User: My target is the immunity protein Imm1 from Actinomycetes, and my binder is a nanobody.

Target sequence: MEASYKHGAGVRLLRGDDDIDSFLAELLGAGPDYRSATIYAVDEAAAEDPSHELVIGVDEATALGAVRYAGDDGEWFSKGEKINPDGVRFTYYGTAHEYPADSEVPLDVVRQALRELLANEGKRPECVTWQAAGD

Starting design: QVQLVESGGGVVQPGRSLRLSCAASGFSSTIFIVGWYRQAPGKQRELVARIIVSTDTINYADSVKGRFTISRDNSKNTMYLQMNSLKPEDTAVYYCAAIATDSDNKLGRYWGQGTQVTVSS

Predicted complex (target, then binder):
């Protein structure tokens, strides 16, 4: 599984739960310009680009995050319990990206989404409550 | 059951030093991040210092760089904040905090109850 979050850091290979936890701790501590990561569950034998993309956002201060999935069945965002009145944004390579105001989920849900993406070879994680990307 | 307990707060004169301690218990597994936050009256809680455990990376707020030092003693499961050259603007409730897994291997955020630090002449 391949993860990218920072200019010059290259692609990080995540081969199991220990790699996922180490990466998540690094992302949480990377600072205000680097709060998002792009994730692909790639097959080493595959010659083609992956047909899916997972984007995660995390915030150390709140211990919340959000998830975006794009695949063959469309584009999806996580759906949480609350509306954030300030909106939901995660910085990706220095640029803030907007998420639905109700997309925040517990950080452990983001962690489990990464585990499921790896285990199920890029299928949309079932541990997340999803909402379709709106118009 | 994860618990964080701060100690070492008090009232001190400007220019003096104080050492805060945070004793951690109930961890069954991985600690991701440990650190100190503070909240002054009428202000938002702010990061003071933290350690990213997997890389031993330490970060400080600009307002405390060169004056405060964070450290850990893994043998005692304790974190410290050495606060030197204290200023009135350092007056706040100081919180020990962690991102760690609990006994059920669920990642979560844990806070201590806080310890008051007051710097006044």
């Amino acid at each position: 599984m391949e993860a990218s979050y920072k200019h010059g850091a290259g692609v990080r290979l995540l081969r199991g739960d220990d790699d996922i936890d180490s990466f998540l701790a690094e992302l949480l501590g990377a600072g205000p310009d680097y709060r998002s990561a792009t994730i692909y569950a790639v097959d080493e034998a595959a010659a083609e680009d992956p047909s899916h993309e997972l984007v995660i956002g995390v915030d150390e201060a709140t211990a919340l995050g959000a998830v975006r999935y794009a695949g063959d069945d469309g584009e999806w965002f996580s759906k949480g319990e609350k509306i954030n009145p300030d909106g939901v944004r995660f910085t990706y390579y220095g640029t803030a990206h907007e998420y639905p105001a109700d997309s925040e989920v517990p950080l452990d849900v983001v962690r489990q989404a990464l585990r499921e993406l790896l285990a199920n070879e890029g299928k949309r994680p079932e541990c997340v409550t999803w909402q379709a990307a709106g118009d | 059951q994860v618990q964080l307990v701060e100690s070492g707060g008090g009232v001190v004169q400007p220019g003096r030093s104080l050492r805060l301690s945070c004793a951690a218990s109930g961890f069954s597994s991985t600690i991701f991040i440990v650190g100190w936050y503070r909240q002054a009256p009428g202000k938002q809680r702010e990061l003071v210092a933290r350690i990213i455990v997997s890389t031993d990376t330490i970060n400080y707020a600009d307002s405390v760089k060169g004056r405060f030092t964070i450290s850990r003693d893994n043998s005692k499961n304790t974190m410290y904040l050495q606060m030197n050259s204290l200023k009135p603007e350092d007056t706040a409730v100081y919180y020990c905090a962690a991102i760690a897994t609990d006994s059920d291997n669920k990642l979560g955020r844990y806070w201590g109850q806080g310890t008051q630090v007051t710097v006044s002449s």

How does this design sit on the target?

Model: All structures and binding effects here are predicted by computation, not measured in a laboratory. Residues are numbered sequentially along each chain, without an antibody numbering scheme.

The nanobody covers two helical stretches of the target and the segment from Glu60 to Ala63. In CDR1, Phe32 rests against target Asp21 and Ala25, and Ile33 against target Leu28 and Glu60. In CDR2, Ile52 covers target Ala25 and Gly29, while Arg50 hydrogen-bonds to that glycine's backbone and forms a salt bridge with target Glu60.

In CDR3, Ile99 meets target Leu28 and Glu60, Asn105 hydrogen-bonds to target Arg111, Lys106 lies against target Asp108, and Arg109 touches target Ala63. The binder's Leu107 nestles against the target's own Leu107, Asp108 and Arg111.

User: What does F32L+N105D do?

Model: Predicted affinity rises, and this becomes the working design. Binder Asp105 keeps the asparagine's backbone hydrogen bond to target Arg111, and its negative charge adds salt bridges with target Arg111 and Arg115, a helical turn apart. The smaller Leu32 still touches target Ala25 but no longer Asp21, and binder Ile99 loses contact with target Leu28. Charge pairing is a plausible source of the gain, though the two mutations cannot be credited separately.

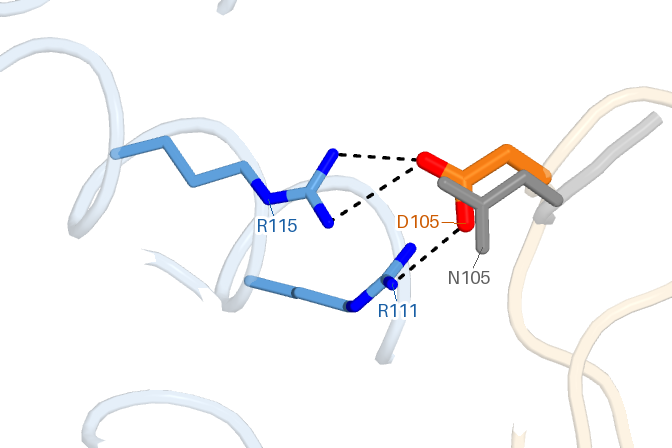
N105D beside target Arg111 and Arg115, with the old side chain in gray, the new one in orange and target residues in blue. Only one of the repeated predictions is pictured each time, with dashes for its possible hydrogen bonds; the text follows the consensus of the predictions, so the two can differ.

User: What about adding T101Y+K106R in CDR3?

Model: That design scores far below the working design. Binder Thr101 only grazes target Arg111, whereas tyrosine lies against both Arg111 and Asp21 of the target and hydrogen-bonds to them. However, binder Asp105 loses its salt bridges, and Arg106 makes less contact with target Asp108 than the lysine does. The bulky ring may disturb the charge pairing around Arg111, so new contacts could be costing more valuable ones. Neither mutation is kept.

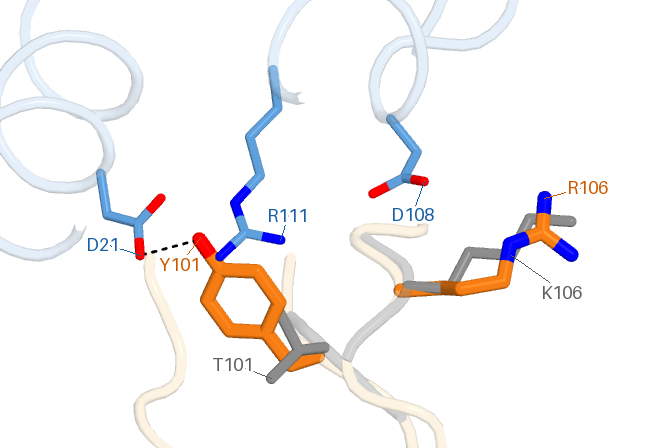
T101Y+K106R with target Asp21, Asp108 and Arg111.

User: How does R50L+L107Q fare?

Model: It is strongly disfavored by the calculation. The nanobody cannot be placed reliably on the target, so only the old contacts offer an explanation. Leucine at binder position 50 cannot reproduce arginine's salt bridge to target Glu60 or its hydrogen bond to Gly29, and glutamine at 107 puts a polar amide where a hydrophobic side chain sits. Either change, or both, could be responsible.

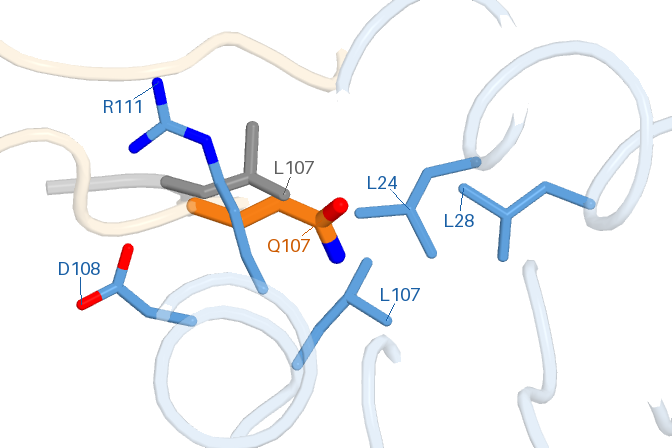
L107Q laid onto the earlier design's pose, with target Leu24, Leu28, Leu107, Asp108 and Arg111.

User: And S54L+D105Y?

Model: Predicted affinity falls sharply. In the working design, Ser54 in CDR2 touches and hydrogen-bonds to target Ser22, while Asp105 pairs with target Arg111 and Arg115. The mutations remove the hydroxyl and the negative charge, adding bulk in both places. Those losses may explain the result, but the modelled complex is too uncertain to show what the new side chains do.

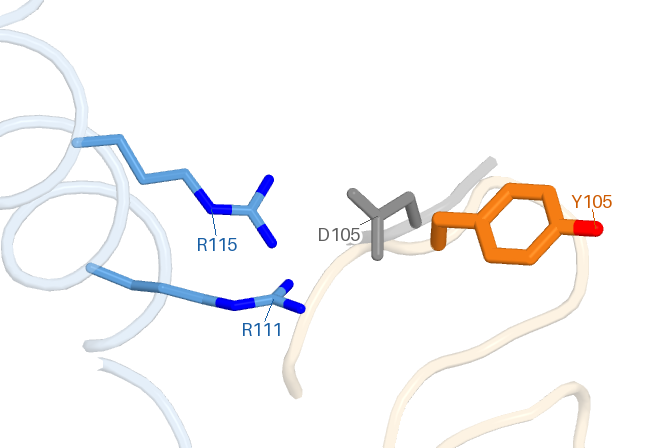
D105Y with target Arg111 and Arg115.

User: What happens with D105R alone?

Model: It is predicted to impair binding severely. The backbone hydrogen bond to target Arg111 survives, but the salt bridges with Arg111 and Arg115 disappear, and binder Arg50 loses its hydrogen bond to target Gly29. A positive side chain now faces a positive patch, which suggests that charge matters at this position. Asp105 stays.

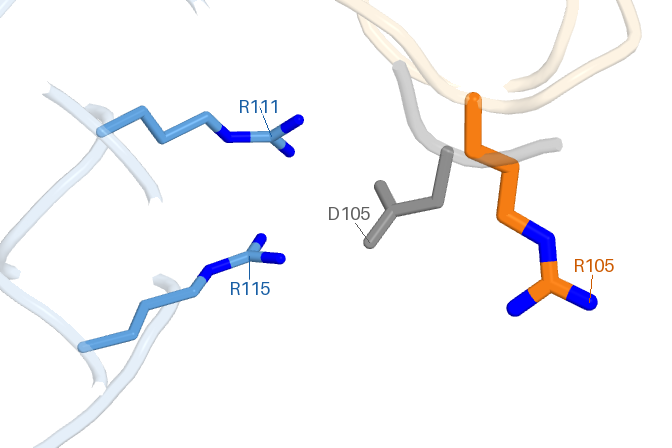
D105R with target Arg111 and Arg115.

User: How does I33Y+R109V compare?

Model: It scores below the working design. Binder Ile33 touches target Ala25, Leu28 and Glu60; tyrosine keeps Ala25 but trades the others for Gly29. Binder Arg50 and Ile99 also stop nestling against target Glu60. At binder position 109, valine retains contact with target Ala63 but lacks the hydrogen bond that arginine makes to the Glu60 backbone in the working design. Loosening around Glu60 is a reasonable explanation, though it cannot be assigned to one mutation.

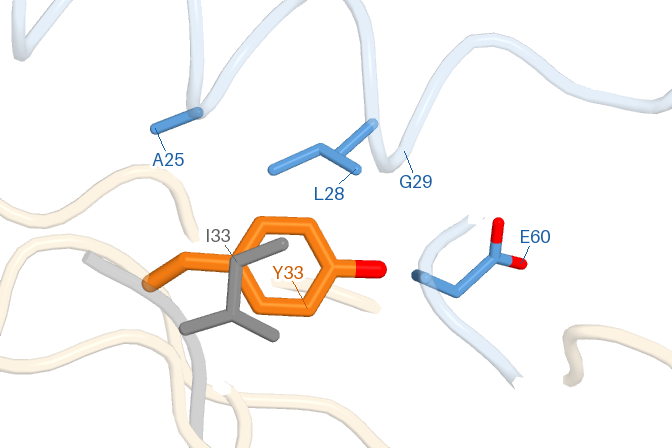
I33Y with target Ala25, Leu28, Gly29 and Glu60.

User: What is the prediction for L107K?

Model: This mutation is expected to hurt binding badly. Binder Leu107 lies against target Leu107, Asp108 and Arg111, with a backbone hydrogen bond to Asp108. With lysine, no dependable binding arrangement emerges. A nearby aspartate might seem a good partner for lysine, but the site probably needs a hydrophobic group against the target's leucine and the carbon portions of its charged neighbors.

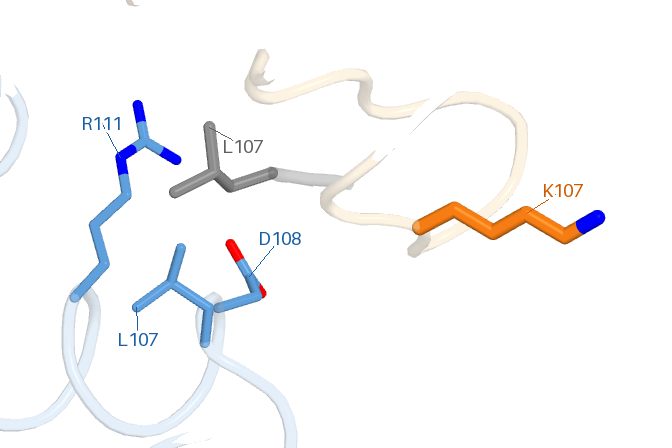
L107K laid onto the earlier design's pose, with target Leu107, Asp108 and Arg111.

User: What about R109L?

Model: The calculation favors it, so it joins F32L+N105D in the working design. Binder Arg109 hydrogen-bonds to the backbone of target Glu60 and touches Ala63. Leucine gives up that bond but rests against both Thr62 and Ala63 of the target. These residues offer methyl groups, and covering them with a nonpolar side chain appears to be worth more than the hydrogen bond.

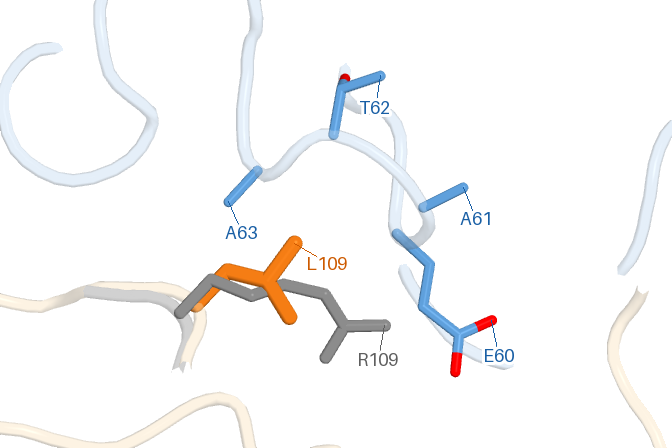
R109L with target Glu60, Ala61, Thr62 and Ala63.

User: And L107N on that background?

Model: Predicted affinity drops steeply, and the leucine stays. Its contacts with target Leu107, Asp108 and Arg111 give way to a complex too uncertain to interpret. Asparagine is close to leucine in size but polar. Together with the lysine design, and consistent with the one containing glutamine, this suggests that binder position 107 depends on hydrophobic character.

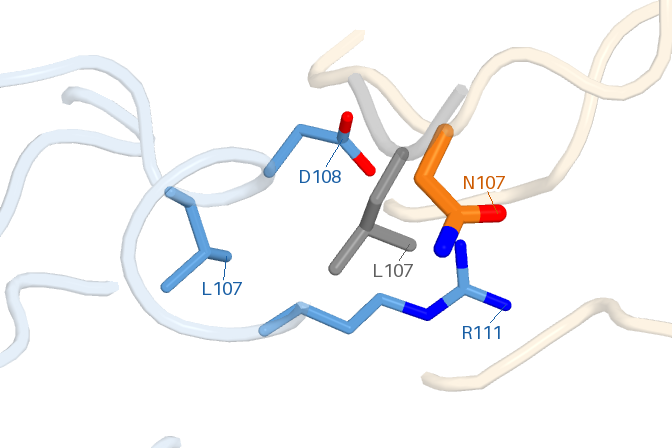
L107N laid onto the earlier design's pose, with target Leu107, Asp108 and Arg111.

User: What does D56G+T101V do?

Model: The pair is predicted to impair binding. Binder position 56, in CDR2, has no persistent contact with the target as either aspartate or glycine. Val101 sits more fully against target Arg111 than threonine does, and binder Lys106 gains contact with target Asp108. These added contacts do not explain the decline.

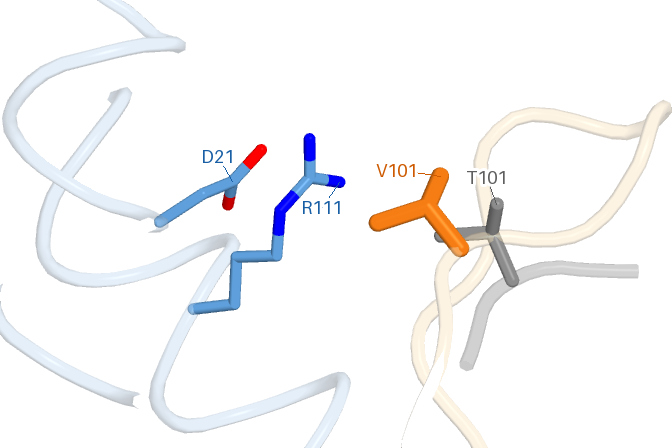
T101V with target Asp21 and Arg111.

User: How does L109K come out?

Model: It is disfavored by the calculation. Lysine behaves much like the original arginine, hydrogen-bonding to the backbone of target Glu60 and touching Ala63, while giving up leucine's contact with target Thr62. Reversing the earlier trade reverses the outcome, which supports the idea that this patch prefers nonpolar coverage.

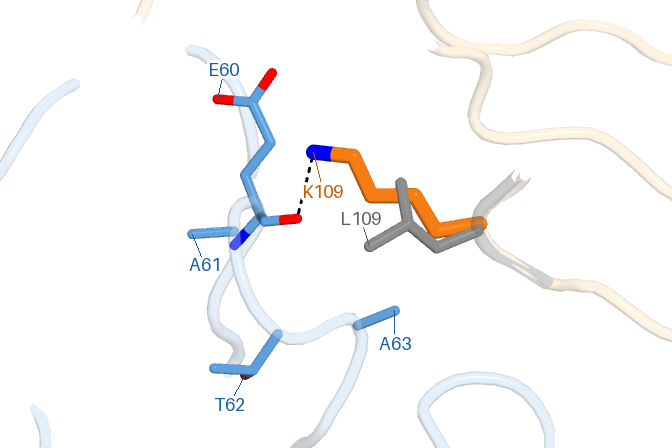
L109K with target Glu60, Ala61, Thr62 and Ala63.

User: What about I33V+L109Y?

Model: This design scores well below the working design, by a large margin. Binder Val33, a carbon shorter than isoleucine, keeps target Leu28 but loses Glu60. Tyr109 hydrogen-bonds to the target's Glu60 backbone and touches Ala61 and Ala63, but not Thr62. Binder Ser54 also gains contact with target Ser22. A poorer fit at 33, at 109 or at both may outweigh the additions.

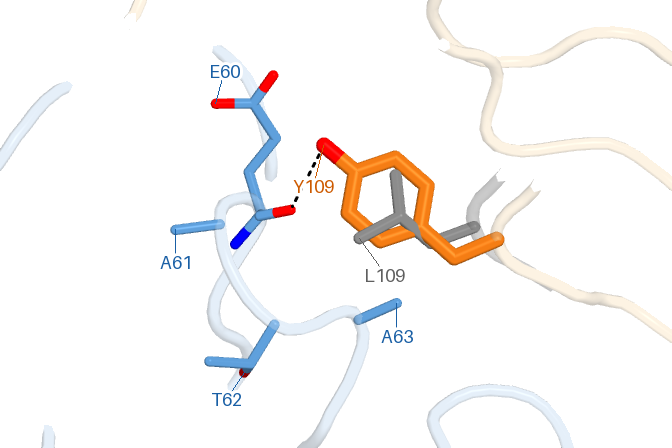
L109Y with target Glu60, Ala61, Thr62 and Ala63.

User: And D56G by itself?

Model: Predicted affinity is essentially unchanged, and the working design keeps Asp56. Neither residue engages the target steadily, which fits a neutral result. It also points to T101V as the likelier cause of the decline when the two are combined.

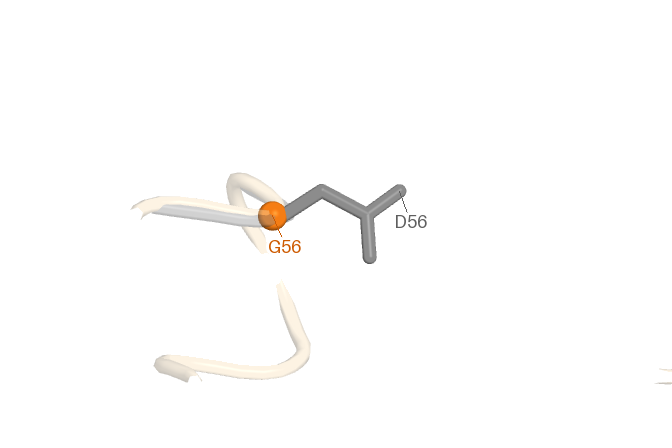
D56G, with no target residue close enough to be drawn.

User: What happens with L32N+L109S?

Model: Together they are expected to hurt binding greatly. Binder Leu32 touches target Ala25, whereas asparagine finds no lasting partner. Ser109 only brushes target Ala63, where leucine covers both Thr62 and Ala63. Binder Ile31 picks up contacts with target Asp21 and Leu24, evidently without compensating. Both mutations replace hydrophobic contact with a polar group, and their shares of the loss cannot be separated.

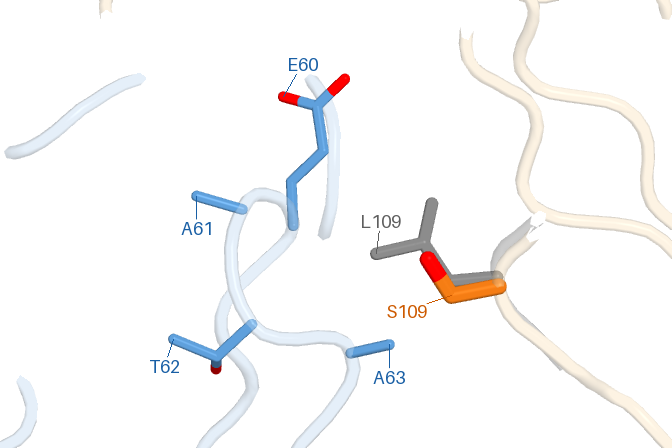
L109S with target Glu60, Ala61, Thr62 and Ala63.

User: What does T101V do by itself?

Model: Predicted affinity falls, so Thr101 stays. Valine again turns a glancing contact with target Arg111 into a fuller one, and binder Lys106 again meets target Asp108. Here binder Leu109 also loses target Thr62. That might contribute, but the same loss does not appear with D56G+T101V, so the cause remains uncertain.

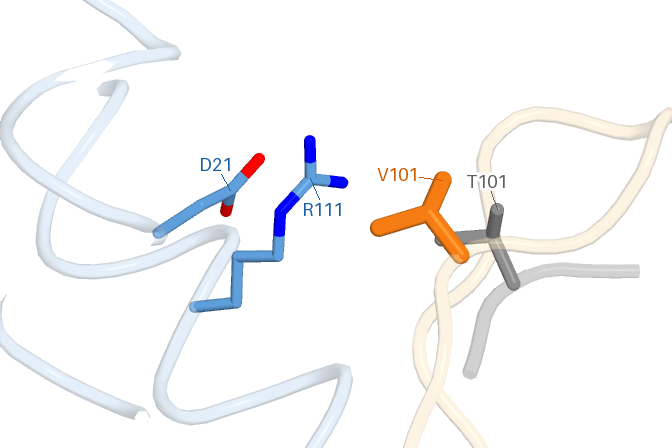
T101V with target Asp21 and Arg111.

User: Which design is best overall?

Model: The one carrying F32L+N105D+R109L. It scores far above the starting design, and its interface is predicted with confidence.

Final design: QVQLVESGGGVVQPGRSLRLSCAASGFSSTILIVGWYRQAPGKQRELVARIIVSTDTINYADSVKGRFTISRDNSKNTMYLQMNSLKPEDTAVYYCAAIATDSDDKLGLYWGQGTQVTVSS

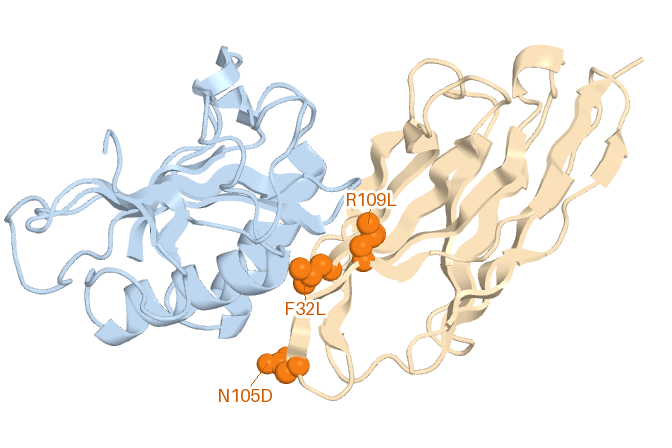
The whole final complex, with the target in pale blue, the binder in pale orange and side chains that differ from the start as orange spheres.

User: So what does this target want from a binder?

Model: The predictions favor hydrophobic contacts combined with matched charges. The clearest preferences lie in the binder's CDR3: an acidic residue at 105 facing target Arg111 and Arg115, leucine at 107 against target Leu107 and its neighbors, and leucine at 109 over target Thr62 and Ala63.

Binder Leu32, Ile33, Ile52 and Ile99 supply aliphatic contact around target Ala25, Leu28, Gly29 and Glu60, while binder Arg50 pairs with Glu60. The evidence is weaker here, since 32, 33 and 50 change only alongside other mutations, and 52 and 99 are never varied.

The calculations disfavor a positive charge at binder position 105, polar or charged residues at 107, and exchanging leucine's nonpolar contact at 109 for a hydrogen bond. Designs that resize Ile33 or replace Thr101 also fare worse, and at 101 the predictions favor threonine's light touch over closer contact with the target.